Engineer: The target is an HTH cro/C1-type domain-containing protein from Bacillota, possibly just one domain of it.

Target sequence: MSYDRSRKMTLLCAAKVRSRICVCGKEQLEVAEWCLVSPRQVRNWIRKDTNISVSNLFNLADFLNCHPEDLVISHPMPKERE

Starting minibinder, 69 residues: MLLLKILKKIIKKLKKLKGGSEAAANISPDDLSQDQFDILLDRMRQWREQGGEGEEDFIEQAAAAIAAA

Computed backbone of the complex, before any changes:
């Protein structure tokens, strides 16, 4: 079992981020200012699951009053037929 | 802000475990491998489930686990 399920990508989950932003009543611009990223980057974060730096993840979680692990999802890496 | 502060403390402890010299002090949070990142998140979850107590011990244990990966 050392290879099959150990091959995962931890990505920022767009759905969880959208949900937390809605619950917290934050604006995308406020998120961008807090995290020191562009508004386009925030739109990318809420549009699709993305790679996020550890620093940005922790900043985002802190702003949204949740835990970093609440904002991520593990994606299994495609490896079956290839 | 508070979470980022904890992260920076973990990285500082990791630098001590890996290097022991000032040249090794250039490790940043963004240099973590995927495995180290997953360990960090899992340790944060466990710490939260235990009530978020013992921040200093948690930082030490998390840094040690990341260093071992």
């Amino acid at each position: 079992m050392s290879y099959d399920r150990s091959r995962k990508m931890t990505l920022l989950c767009a759905a969880k981020v959208r949900s937390r932003i809605c619950v917290c009543g934050k604006e995308q611009l406020e998120v961008a200012e807090w995290c020191l990223v562009s508004p386009r980057q925030v739109r990318n974060w809420i549009r699709k699951d993305t790679n996020i730096s550890v620093s940005n993840l922790f900043n985002l979680a802190d702003f949204l009053n949740c835990h970093p692990e609440d904002l991520v999802i593990s994606h299994p890496m495609p490896k079956e037929r290839e | 802000m508070l979470l980022l502060k904890i992260l920076k403390k973990i990285i500082k402890k990791l630098k001590k475990l890996k290097g022991g010299s000032e040249a090794a002090a250039n490790i940043s949070p963004d240099d973590l491998s995927q495995d180290q990142f997953d360990i960090l998140l899992d340790r944060m979850r466990q710490w939260r489930e235990q009530g978020g107590e013992g921040e200093e011990d948690f930082i030490e244990q998390a840094a040690a686990a990341i260093a071992a990966a």

What is the site like?

Analyst: All structures and effects here are computational predictions, unconfirmed by experiment. The target offers a mostly helical, hydrophobic patch of V54, L57, F58, A61 and P68. Around it lie polar S55 and H67, acidic D62, E69 and D70, and a strand carrying K8 to T10. The binder meets it mainly with its first and third helices.

Engineer: What does L3W do in the binder's first helix?

Analyst: It is predicted to bind more tightly. Leucine rests against the target's A61, D62 and P68. Tryptophan keeps those contacts, reaches F58 and H67, and hydrogen-bonds to the backbone of C66, while its own backbone bonds to D62. Its broad ring and NH donor seem suited to this partly polar edge. L3W is carried forward.

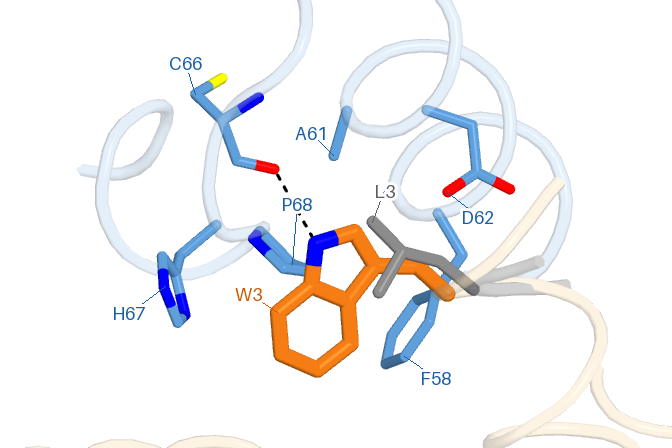
L3W beside the target's F58, D62, C66, H67 and P68, with the old side chain gray, the new one orange and target residues blue. In every panel, a dashed line is a polar contact in that particular model; the text counts only contacts that most of the models share.

Engineer: And W3F at the same position?

Analyst: Predicted affinity falls. Phenylalanine still meets the target's F58, H67 and P68, but loses A61, D62 and the bond to C66. An aromatic ring alone apparently cannot replace tryptophan, which stays.

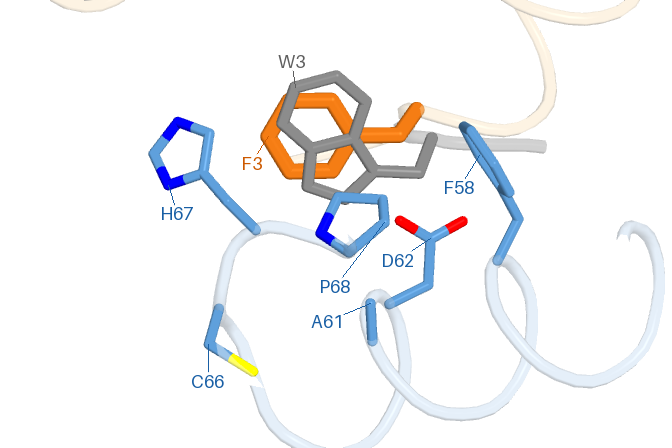
W3F with the target's F58, A61, D62, C66, H67 and P68.

Engineer: What about L7D, a turn further along?

Analyst: It is expected to reduce affinity sharply. Leucine lies against the target's V54 and F58, whereas the variant has no reliable bound arrangement from which to read contacts. Burying a charge against those hydrophobic residues is probably costly. L7 is retained.

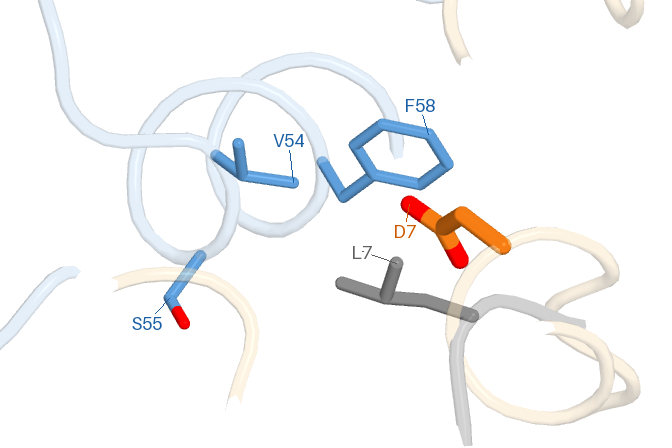
L7D laid onto the earlier design's pose, near the target's V54, S55 and F58.

Engineer: How does L2M fare, in the binder's opening loop?

Analyst: Predicted affinity is essentially unchanged. The backbone of L2 hydrogen-bonds to the target's D62, while methionine only grazes that residue. Neither hydrophobic side chain has much to offer a carboxylate, and the mutation is not adopted.

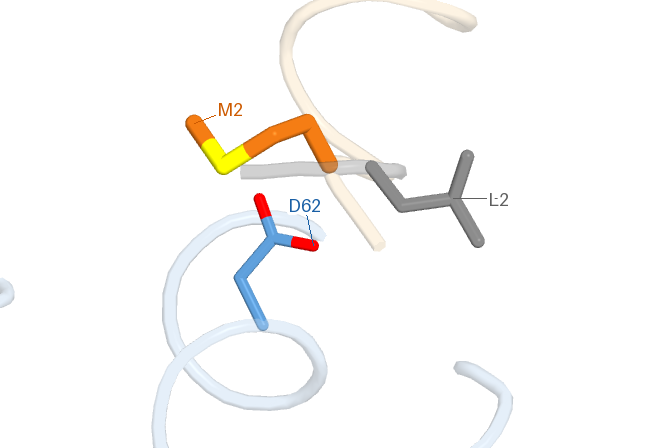
L2M next to the target's D62.

Engineer: What happens with D30A, in a loop before the third helix?

Analyst: The variant is predicted to bind about as well as the best design so far. Aspartate hydrogen-bonds to the backbone and side chain of the target's S55, which alanine hardly reaches. Those bonds may gain little over bonds to water. D30 remains.

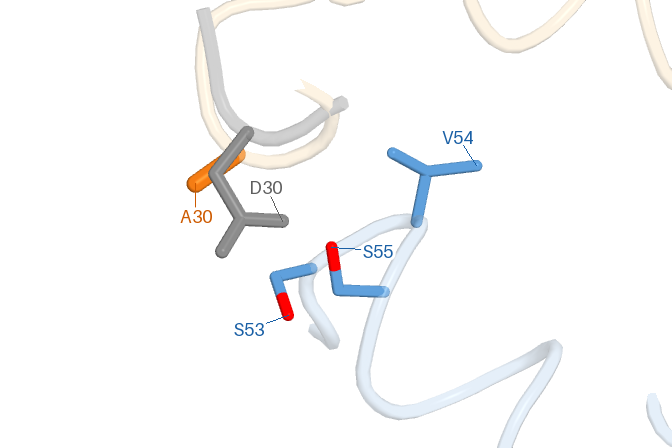
D30A alongside the target's S53, V54 and S55.

Engineer: Back in the first helix, what does L7M do?

Analyst: It is predicted to diminish binding. Methionine touches the target's V54 and F58 just as leucine does, but other contacts shift: the binder's L2 loses its bond to D62, W3 leaves A61, and M44 leaves P68. Branched leucine may seat the helix better, so hydrophobicity alone seems insufficient. Leucine stays.

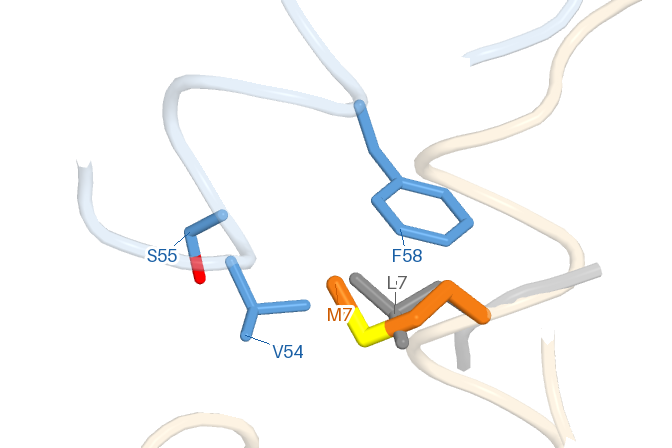
L7M with the target's V54, S55 and F58.

Engineer: And M44R, in the third helix?

Analyst: Predicted affinity falls steeply. Methionine nestles against the target's F58 and P68, and with arginine no dependable complex emerges. The likely cause is a bulky, charged group forced onto a hydrophobic surface, even with the target's acidic E69 nearby. M44 is kept.

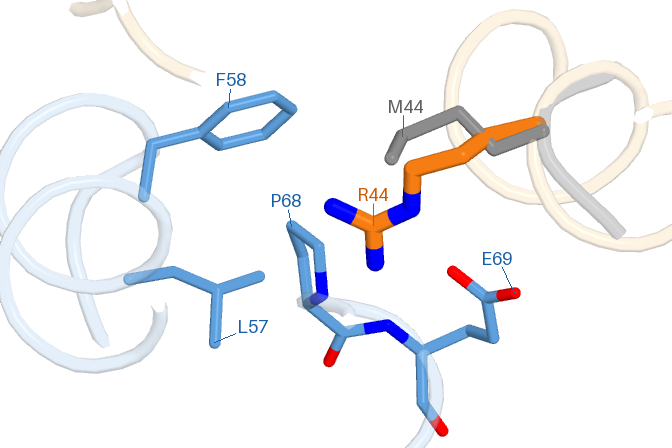
M44R superimposed on the earlier design's pose, among the target's L57, F58, P68 and E69.

Engineer: How does W3Y compare?

Analyst: This variant is predicted to bind more weakly. Tyrosine contacts the target's F58, H67 and P68 and adds a hydrogen bond to H67, yet gives up A61, D62 and the C66 bond. With both smaller rings falling short, tryptophan's size and the placement of its donor probably matter. W3 stays.

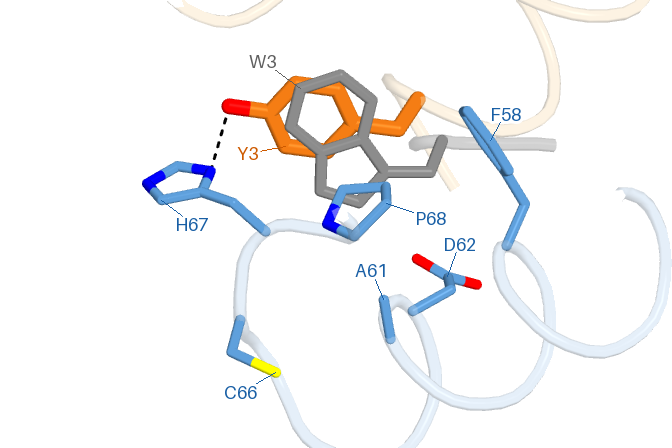
W3Y amid the target's F58, A61, D62, C66, H67 and P68.

Engineer: What comes of F37E, in the third helix?

Analyst: It is expected to reduce affinity. Phenylalanine covers the target's V54 and L57, while glutamate retains only V54. A carboxylate is presumably a poor partner for this nonpolar surface, and the mutation is dropped.

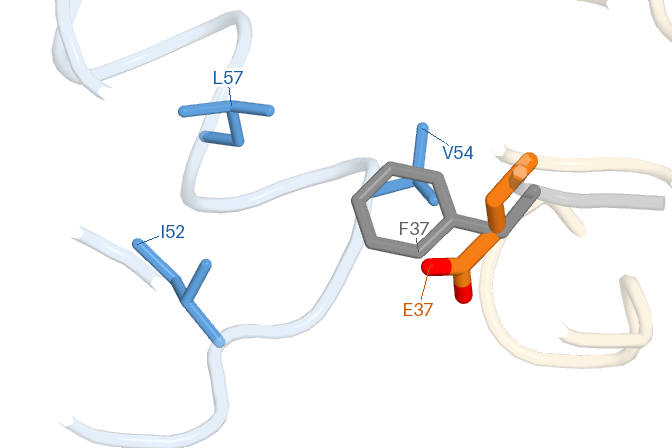
F37E near the target's I52, V54 and L57.

Engineer: And R48K, further along that helix?

Analyst: Predicted affinity falls, although the charge is conserved. Arginine leans on the target's H67 and forms salt bridges with E69 and D70. Lysine keeps H67 but loses the bridges. Arginine's longer reach and forked tip probably let it span the acidic pair, and it is retained.

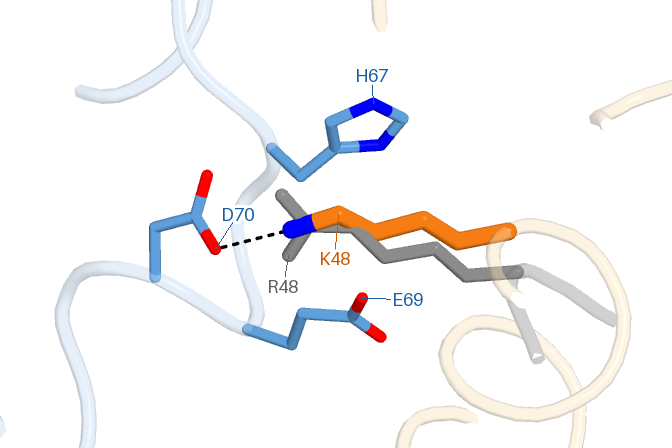
R48K with the target's H67, E69 and D70.

Engineer: What about D38N/E49A, both in the third helix?

Analyst: Together they are predicted to boost binding. Asparagine preserves aspartate's hydrogen bond to the target's T10 and adds one to the backbone of K8, plausibly because an amide can donate as well as accept. The binder's F37 also picks up T10, and its R45 meets E69. Position 49 has no lasting contact before or after, though removing negative charge could help near an acidic site. Neither mutation appears alone, so the credit cannot be divided. Both are carried forward.

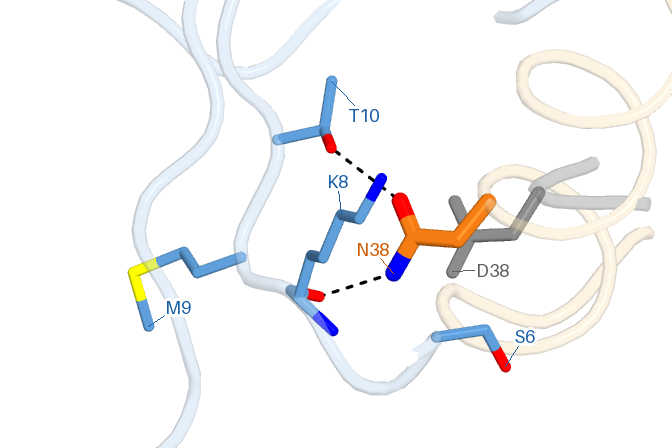
D38N beside the target's S6, K8, M9 and T10.

Engineer: What does L2S do in the opening loop?

Analyst: Predicted affinity rises. In the best design so far, leucine only brushes the target's D62, whereas serine hydrogen-bonds to it, with no contacts changing elsewhere. A small hydroxyl-bearing residue seems to suit this acid better than leucine or methionine does. L2S joins the design.

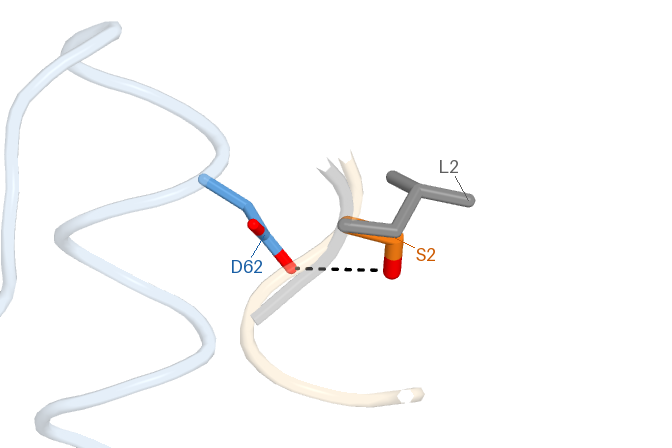
L2S next to the target's D62.

Engineer: How about K13R/P29V, in the first helix and a later loop?

Analyst: The pair is predicted to diminish binding. Neither residue at binder position 13 holds a contact with the target. Proline skims the target's V54 and S55, and valine settles against S55. Some packing is gained nearby, but the binder's D30 loses its bond to the V54 backbone, and its M44 leaves E69. Proline may help shape the loop, though either mutation could be responsible. Neither is kept.

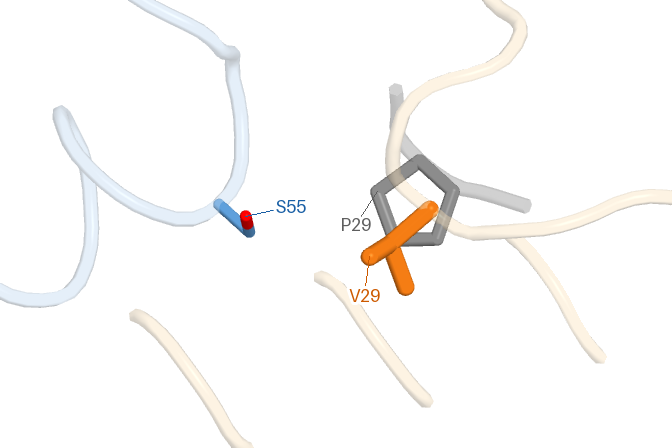
P29V beside the target's S55.

Engineer: And F37M in the third helix?

Analyst: Predicted affinity holds steady. Methionine keeps the target's T10 and V54 but loses L57, while the binder's L32 gains contact with V54. Glutamate also loses L57, so its poorer result more likely reflects charge than that missing contact. F37 stays, though its ring appears dispensable.

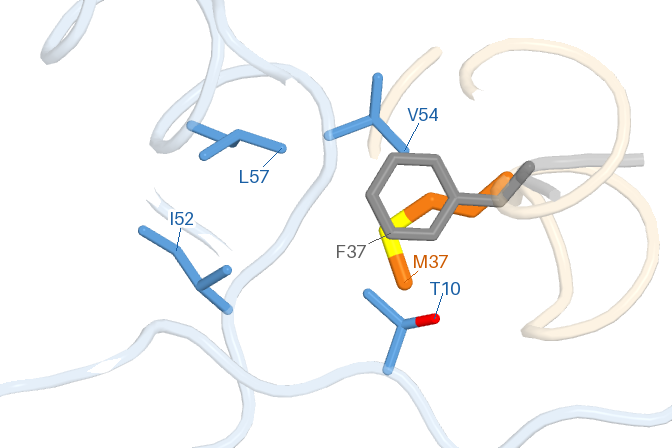
F37M among the target's T10, I52, V54 and L57.

Engineer: What is the effect of L7N in the first helix?

Analyst: The variant is predicted to bind more weakly. Asparagine keeps the target's F58 and hydrogen-bonds to S55, but gives up V54, and the binder's S2 loses its bond to D62. The new polar contact apparently cannot repay those losses. Leucine remains.

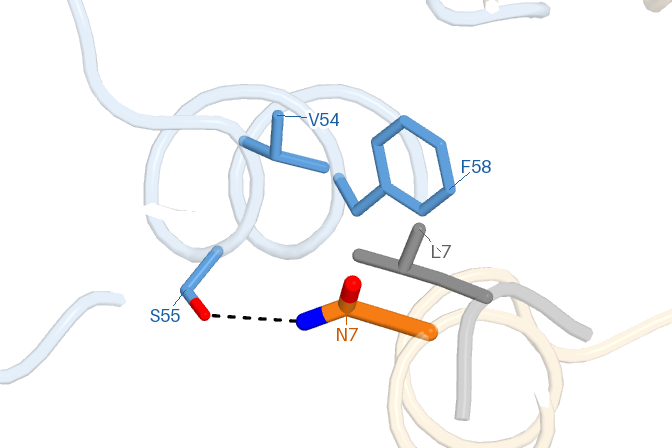
L7N with the target's V54, S55 and F58.

Engineer: How does L4M/F37M fare, across the first and third helices?

Analyst: Expected affinity stays about the same. M4 keeps leucine's backbone bond to the target's D62 and adds packing against S55, F58 and N59, while M37 again loses L57. As F37M alone is neutral, L4M seems to add little, which its extra contacts do not explain. The pair is not adopted.

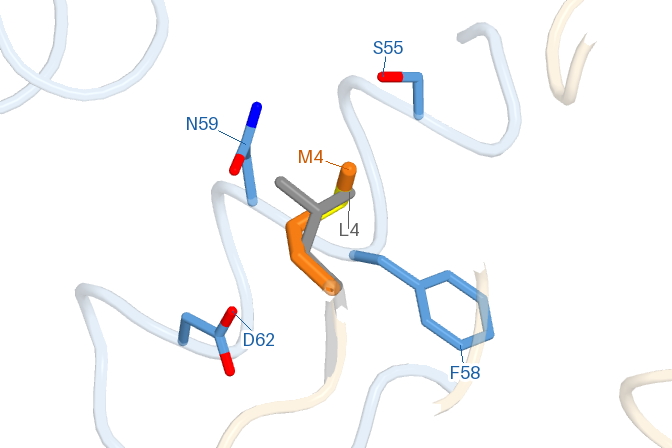
L4M near the target's S55, F58, N59 and D62.

Engineer: Which design is best overall?

Analyst: The one carrying L2S/L3W/D38N/E49A. It is predicted to bind far more tightly than the start, and its interface is modelled with confidence.

Final sequence: MSWLKILKKIIKKLKKLKGGSEAAANISPDDLSQDQFNILLDRMRQWRAQGGEGEEDFIEQAAAAIAAA

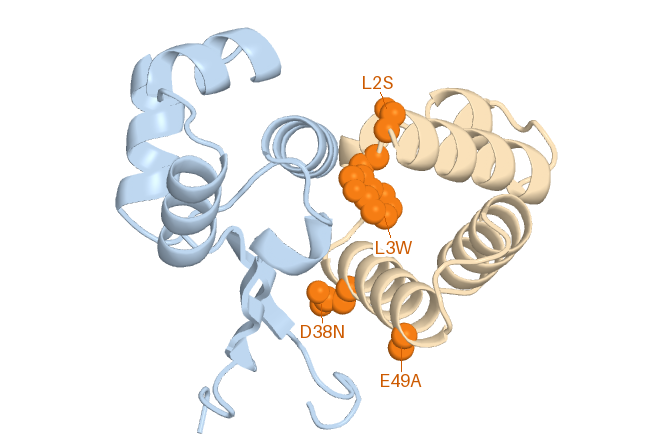
The whole final complex, with the target pale blue, the binder pale orange and side chains that differ from the start as orange spheres.

Engineer: So what does this target want from a binder?

Analyst: The predictions favor a well-fitted hydrophobic center over the target's V54, F58 and P68. On the binder, that means tryptophan at position 3, which also bonds to the target's C66 backbone, leucine at 7, methionine at 44, and a nonpolar residue such as phenylalanine or methionine at 37.

Around the rim, they favor serine at binder position 2 for the target's D62 and arginine at 48 for its E69 and D70. Asparagine at 38, facing the target's K8 and T10, is favored in combination with alanine at 49. Binder position 30 tolerates alanine.

Above all, the predictions argue against charge at binder positions 7 and 44. They also disfavor glutamate at 37, smaller rings at 3, asparagine at 7, and K13R/P29V together. Even conservative mutations such as L7M and R48K are expected to reduce affinity, so a side chain's shape deserves as much attention as its chemical class.